User: Which surface does my minibinder cover? Its target is a MaoC family dehydratase from a Vulcanimicrobiota bacterium.

Target: MKAPPIGASARISRTVDRAMIKEFAEFSGDDNPMHLSPEFAKRTRFGRPVAHGMLTASLISAVIGTKLPGPGCIYVSQTLNFRKPVFEGDTITTTATVLAVNAHKPLVTLRTECANQRGERVLDGEALVLLDDLADPH

Starting binder: QKLSPENIKNLEEFMESNINAVIQMAKDKGYSEEEIKEDIKELEELEEQFKKDGDFESFYKKLREVEKKLQ

Backbone model:
Amino acid sequence: MKAPPIGASARISRTVDRAMIKEFAEFSGDDNPMHLSPEFAKRTRFGRPVAHGMLTASLISAVIGTKLPGPGCIYVSQTLNFRKPVFEGDTITTTATVLAVNAHKPLVTLRTECANQRGERVLDGEALVLLDDLADPH
Amino acid sequence: QKLSPENIKNLEEFMESNINAVIQMAKDKGYSEEEIKEDIKELEELEEQFKKDGDFESFYKKLREVEKKLQ
């Protein structure tokens, strides 16, 4: 893979709906009622069901794996700082920006940020990815 | 190696977005304007320095320091 330059950026927007939250709970096994039960969520500080923080984090993987650096990169690490809750109906824009490149290893550091439709930061962190040279098919 | 005009624009948008985000995060956490004003001023100065000489690393290092402070 060719290393992206510092300042390269890509983004994807996704609306978080109820089906997405249910699917995440099912495949992850995280069926905490704070995400699924309005009755339980009323008792929490959020007052309504909140999307899993890790569901929101999974949206970063789409940008990294499909756009920047894109197919062939290998996740090494990801930091996550959860800033604000995400609710059903929120549209989350995830942006990745290349901050540093080590061409010799070859490693790329990206800032990763999620913002809601009001422009509020809901999640931020850094990704470290390894660029791979894809083998030729036989 | 020179940054492309598009990548300069992306980094400028990054810096502006993150200065605004830091201000909002501080308000949400109950910090006073006095508690963060010097940090914001320094970030703005480093943004201006980037426009002059392309030094992005100094801005990002300061941003990480401020974000840790606001935990």
């Amino acid at each position: 893979m060719k290393a992206p330059p510092i300042g390269a950026s890509a983004r994807i927007s996704r609306t978080v709906d109820r089906a997405m939250i249910k699917e995440f709970a099912e495949f992850s096994g995280d069926d905490n009622p704070m995400h699924l039960s309005p009755e339980f969520a009323k008792r929490t500080r959020f007052g309504r069901p909140v999307a899993h923080g890790m569901l929101t984090a999974s949206l970063i993987s789409a940008v990294i794996g499909t756009k920047l650096p894109g197919p062939g990169c290998i996740y090494v690490s990801q930091t996550l700082n959860f800033r604000k809750p995400v609710f059903e109906g929120d549209t989350i824009t995830t942006t990745a920006t290349v901050l540093a490149v080590n061409a010799h290893k070859p490693l790329v550091t990206l800032r990763t940020e999620c913002a809601n439709q009001r422009g509020e930061r809901v999640l931020d962190g850094e990704a470290l990815v390894l660029l791979d040279d894809l083998a030729d098919p036989h | 190696q020179k940054l492309s005009p598009e990548n300069i624009k992306n980094l400028e948008e990054f810096m502006e977005s993150n200065i605004n985000a830091v201000i909002q995060m501080a308000k949400d956490k109950g910090y006073s304007e006095e508690e963060i004003k010097e940090d914001i001023k320094e970030l703005e100065e480093l943004e201006e320095q980037f426009k002059k000489d392309g030094d992005f690393e100094s801005f990002y290092k300061k941003l990480r320091e401020v974000e840790k402070k606001l935990q």

Advisor: It covers a face of β-strands and the adjoining loops. Binder helix 1 runs from target I6, G7 and S9, past R111, E113 and R121, to R83 and K84. Helix 3 sits by target L99, R111 and E126. All structures and binding outcomes here are computed, not measured.

User: Binder R64, in helix 3, forms a salt bridge with target E126. Would ordering R to H at position 64 give me a better binder?

Advisor: No, a worse one is predicted, with no reliable placement on the target. Histidine is shorter and mostly uncharged, so it probably cannot maintain the bridge.

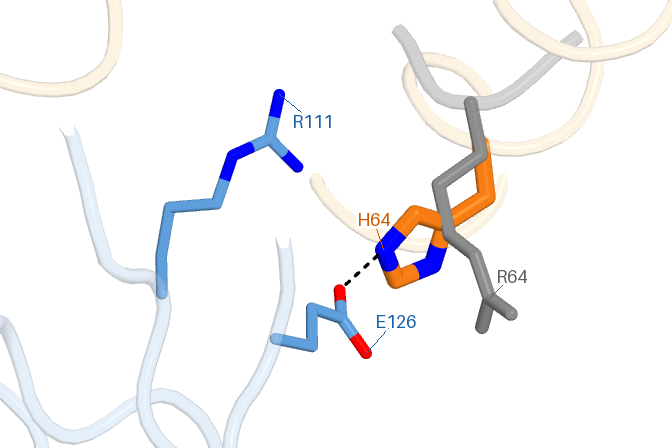
R to H at position 64 near target R111 and E126, with the old side chain gray, the new one orange and target residues blue. These views use one predicted model apiece and draw its polar contacts as dashes; the discussion ignores those that don't recur across predictions.

User: Binder N18, in helix 1, hydrogen bonds to target R111, E113 and R121. Is N to D at position 18 an upgrade?

Advisor: No, it's a predicted downgrade, and the binding mode becomes uncertain. Asparagine both donates and accepts hydrogen bonds. Aspartate might suit the arginines, but it cannot donate and likely repels E113.

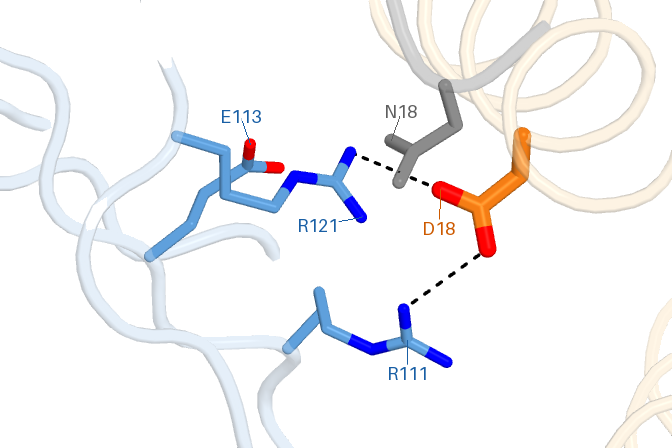
N to D at position 18, with target R111, E113 and R121.

User: Is binding lost with R to A at position 64, where the arginine pairs with target E126?

Advisor: Yes, predicted binding declines, and no dependable complex emerges. Alanine suits helices but has neither charge nor reach, which again suggests that the ion pair matters.

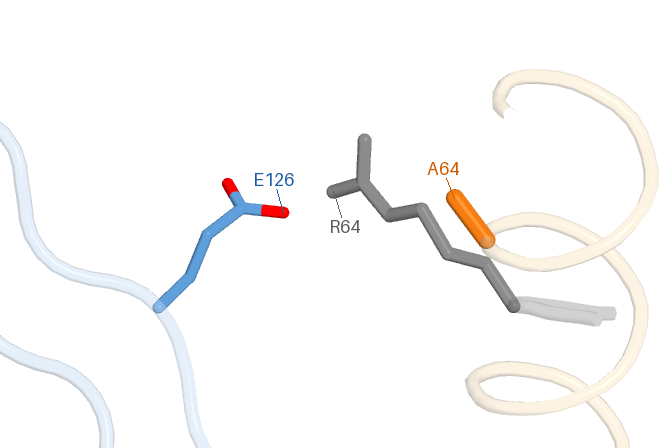
R to A at position 64, with target E126.

User: Binder M25, in helix 1, rests against target R83. Would M to L at position 25 disrupt binding?

Advisor: No, it enhances predicted binding, and this variant becomes the current lead. Leucine keeps the R83 contact, while binder Y60 gains packing against target R111. Being less flexible than methionine, leucine may settle more readily against the arginine's hydrocarbon stem.

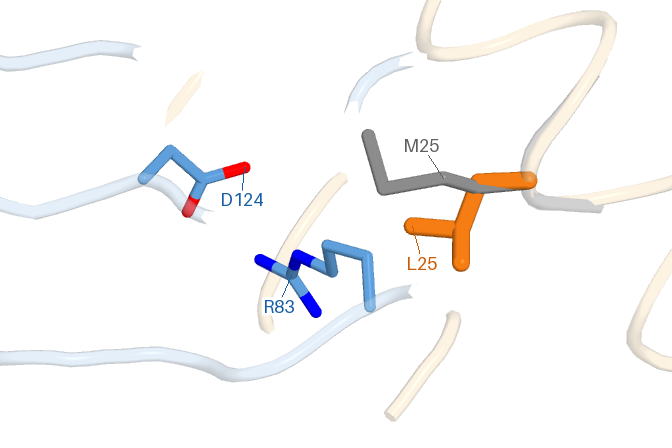
M to L at position 25, with target R83 and D124.

User: Binder N10, in helix 1, hydrogen bonds to the backbone of target G7 and touches S9. Would N to H at position 10 give me a better binder than the current lead?

Advisor: No, a far worse one is expected, without a trustworthy docked position. Backbone hydrogen bonds need precise geometry, which the bulkier ring probably cannot reproduce.

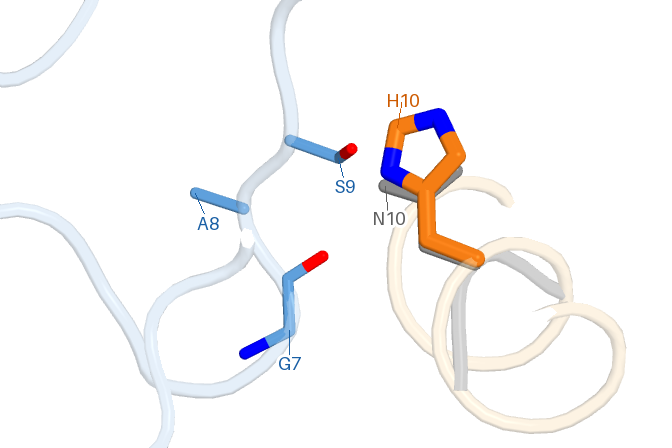
N to H at position 10, with target G7, A8 and S9.

User: Its neighbor, binder L11, lies against target G7. Is L to K at position 11 an upgrade?

Advisor: No, it's a large predicted downgrade, and the binder finds no convincing fit. Glycine lets a side chain come close to the target's backbone, where lysine's charge would likely be poorly accommodated.

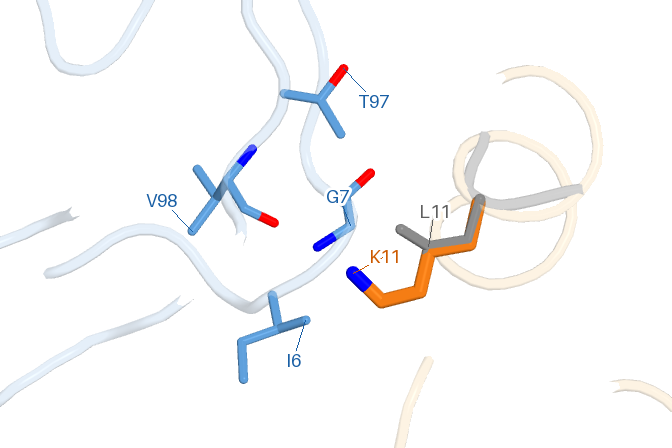
L to K at position 11, overlaid on the earlier design's pose, with target I6, G7, T97 and V98.

User: Binder D28, in helix 1, forms a salt bridge with target K84. Is binding lost with D to L at position 28?

Advisor: Yes, predicted binding falls sharply, leaving the complex ill-defined. Leucine cannot pair with lysine's charge, so this end of the helix may lose an anchor.

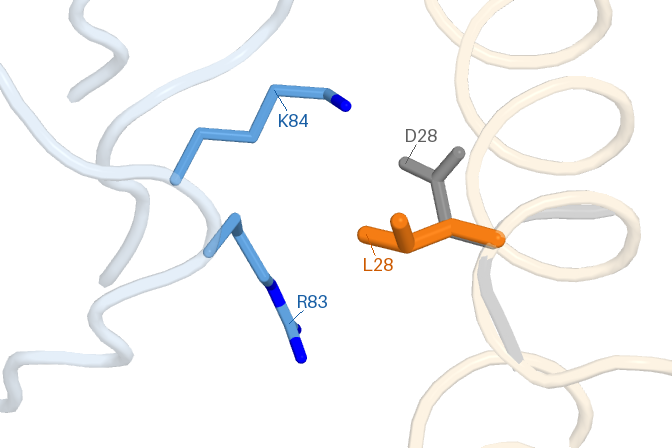
D to L at position 28, overlaid on the earlier design's pose, with target R83 and K84.

User: Binder F56, in helix 3, sits against target L99. Would F to L at position 56 disrupt binding?

Advisor: Yes, severely in the prediction, which gives no secure placement. Leucine is still hydrophobic, but probably fails to fill the space that the flat ring occupies.

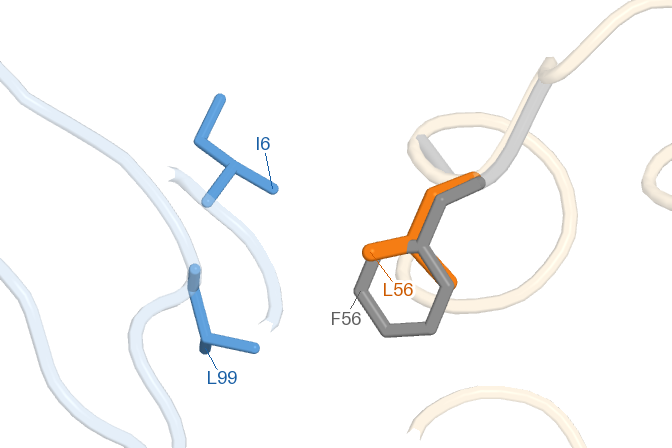
F to L at position 56, overlaid on the earlier design's pose, with target I6 and L99.

User: Would ordering N to Y at position 18, where asparagine bonds to target R111, E113 and R121, give me a better binder?

Advisor: No, a much worse one is predicted, with its orientation unresolved. Tyrosine is likely too large for this polar cluster. Together with the aspartate result, that points to a need for a compact, neutral amide.

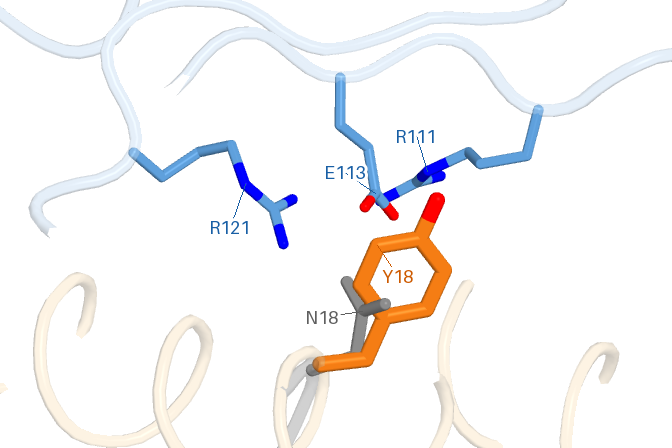
N to Y at position 18, overlaid on the earlier design's pose, with target R111, E113 and R121.

User: In the current lead, binder A21 in helix 1 nestles against target R121. Is A to S at position 21 an upgrade?

Advisor: No, it's a predicted downgrade. Serine only grazes R121. Binder Y60 stops packing against target R111, although binder F14 picks up target L99. Alanine's methyl group may suit the arginine's stem better, and it also favors a helix more.

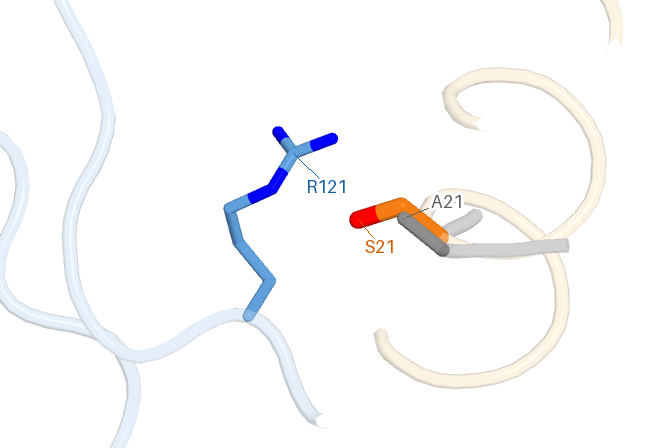
A to S at position 21, with target R121.

User: Is binding lost with F to Q at position 56, where the ring meets target L99?

Advisor: Yes, predicted binding drops steeply, and no clear arrangement emerges. A flexible polar amide is presumably a poor substitute for a ring beside this hydrophobic residue.

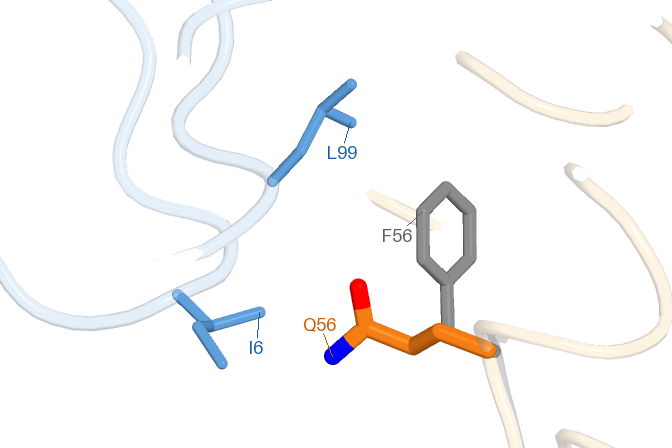
F to Q at position 56, overlaid on the earlier design's pose, with target I6 and L99.

User: Would R to Y at position 64, replacing the partner of target E126, disrupt binding?

Advisor: Yes, modelled binding weakens. Tyrosine makes no lasting target contact. Binder Y60 loses its hydrogen bond and packing with target R111, and binder N7 loses its bond to the target I6 backbone, while binder F14 gains target L99. Like histidine and alanine, tyrosine lacks a long, positively charged side chain, the likely common cause.

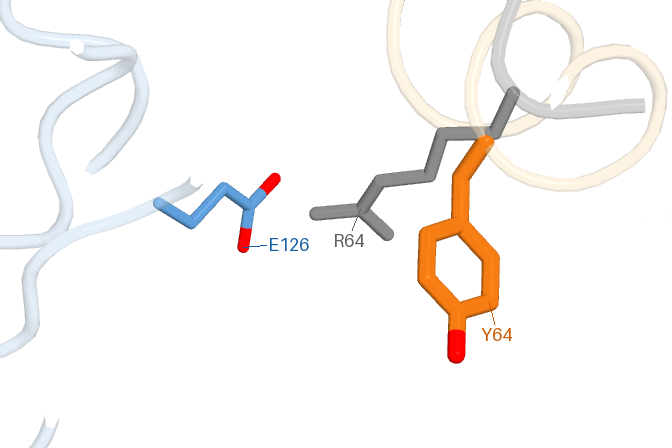
R to Y at position 64, with target E126.

User: Would D to E at position 28, the residue bridging to target K84, give me a better binder?

Advisor: No, a worse one is predicted, even though the bridge survives. Binder F14 gains target L99, but binder Y60 loses its bond and packing with target R111. The longer acid may shift the binder, suggesting that reach matters here as well as charge.

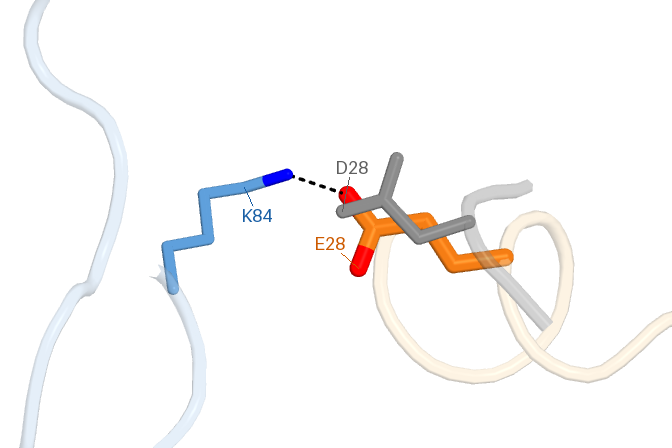
D to E at position 28, with target K84.

User: Binder Y60, in helix 3, contacts target L99, R111 and E126, and hydrogen bonds to the last two. Is Y to R at position 60 an upgrade?

Advisor: No, it's a major predicted downgrade, with no credible docking. Arginine could pair with E126, but it gives up the ring and probably repels R111.

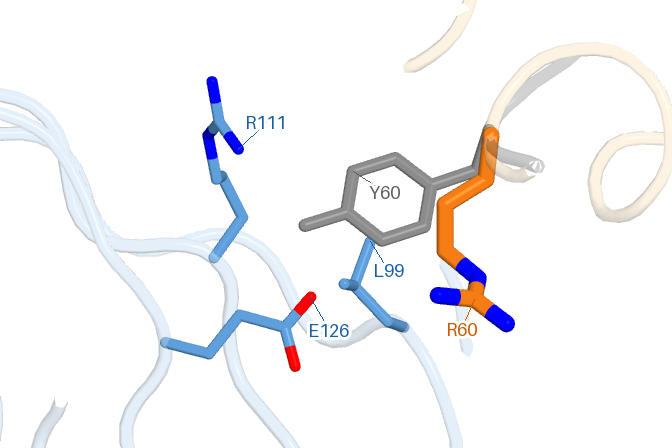
Y to R at position 60, overlaid on the earlier design's pose, with target L99, R111 and E126.

User: Binder N7, early in helix 1, hydrogen bonds to the target I6 backbone and touches target G7. Is binding lost with N to G at position 7?

Advisor: No, predicted binding improves, so the current lead now carries this mutation alongside L25. The glycine only brushes those target residues, and the contacts don't explain the gain. Removing the side chain might ease crowding against the target's backbone.

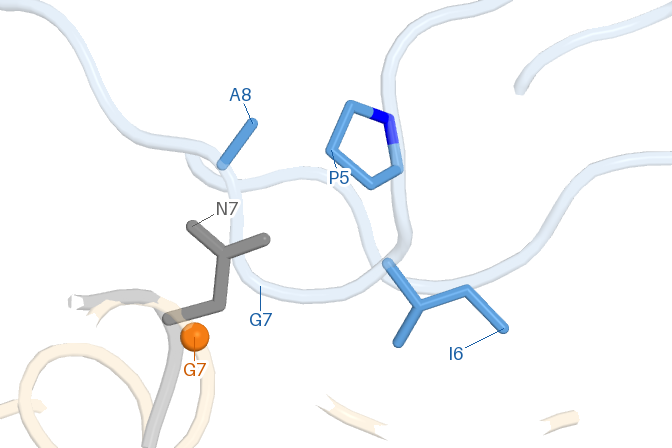
N to G at position 7, with target P5, I6, G7 and A8.

User: Would L to I at position 11, where leucine covers target G7, disrupt binding?

Advisor: Yes, heavily, according to the prediction. Isoleucine still touches target G7, so the contacts alone don't account for it. Its branching near the backbone may fit the helix or the interface poorly. With lysine also disfavored, both shape and hydrophobicity seem to count.

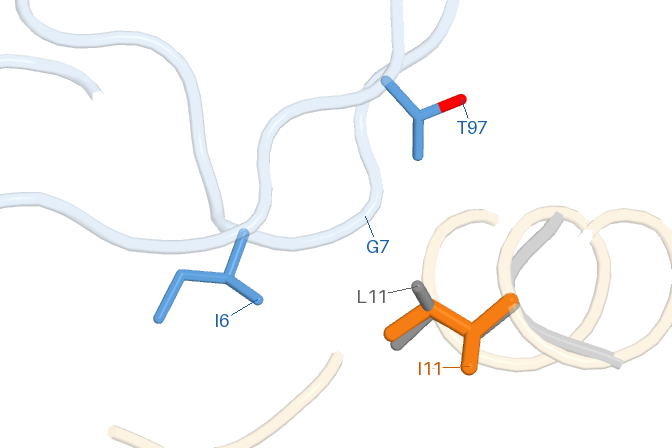
L to I at position 11, with target I6, G7 and T97.

User: Would ordering Y to F at position 60 give me a better binder? That tyrosine touches target L99 and bonds to R111 and E126.

Advisor: No, a far worse one is expected, with no settled binding mode. Only the hydroxyl is removed, so its hydrogen bonds appear central, and the ring alone seems insufficient.

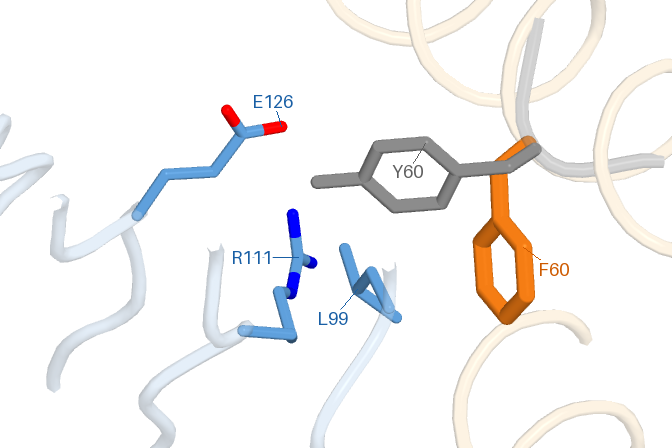
Y to F at position 60, overlaid on the earlier design's pose, with target L99, R111 and E126.

User: Is F to Y at position 56, against target L99, an upgrade?

Advisor: No, it's a large predicted downgrade, and the placement is unreliable. The added hydroxyl may be crowded or lack a partner. Taken with leucine and glutamine, this suggests a snug site for a nonpolar ring.

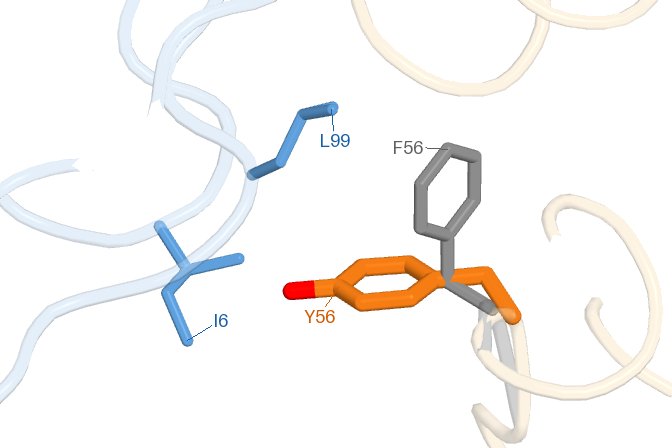
F to Y at position 56, overlaid on the earlier design's pose, with target I6 and L99.

User: Binder F14, in helix 1, leans on target R111. Is binding lost with F to L at position 14?

Advisor: No, predicted binding strengthens, and this variant becomes the current lead. Leucine keeps R111 and adds target T97, while binder S17 gains a hydrogen bond to target R121. The smaller side chain may let the helix seat more closely on the strands.

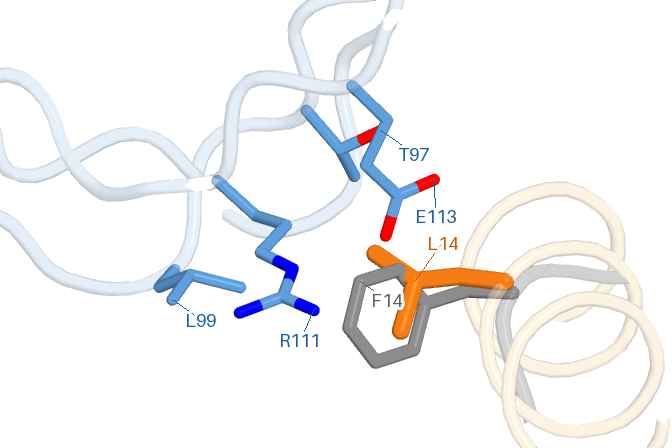
F to L at position 14, with target T97, L99, R111 and E113.

User: Which design comes out best overall?

Advisor: The one combining M to L at position 25, N to G at position 7 and F to L at position 14. It is predicted to bind far better than the start, with a confidently modelled interface.

Final binder: QKLSPEGIKNLEELMESNINAVIQLAKDKGYSEEEIKEDIKELEELEEQFKKDGDFESFYKKLREVEKKLQ

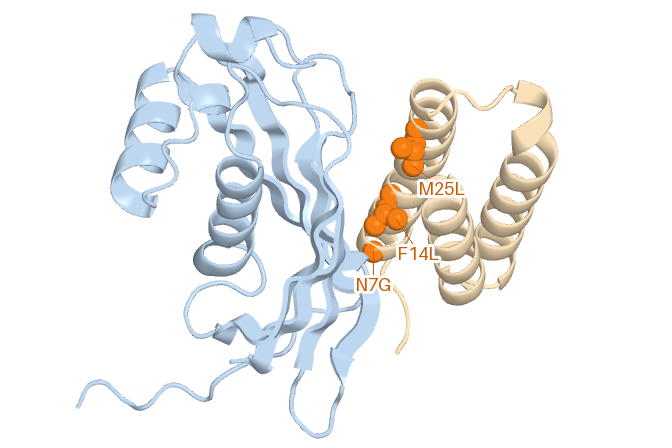
The whole final complex, with the target pale blue, the binder pale orange and side chains that differ from the start as orange spheres.

User: What does this target want from a binder?

Advisor: The predictions favor precise polar contacts around target R111. Binder N18 supplies a neutral amide to R111, E113 and R121, and binder Y60 a hydroxyl to R111 and E126. At the edges, they favor asparagine at binder position 10 for the target G7 backbone, and a short acid at 28 for target K84. Arginine is preferred at 64, although its bridge to target E126 is not among the final design's steady contacts.

For packing, they favor leucine at binder positions 11, 14 and 25, against target G7, T97 with R111, and R83 respectively, and phenylalanine at 56 against target L99. Small residues do best at 7 and 21, glycine and alanine.

They argue against charge or bulk at 18, a ring at 10, and added polarity at 11, 21 or 56. Even conservative mutations deserve caution: isoleucine at 11, glutamate at 28, tyrosine at 56 and phenylalanine at 60 all lower predicted binding.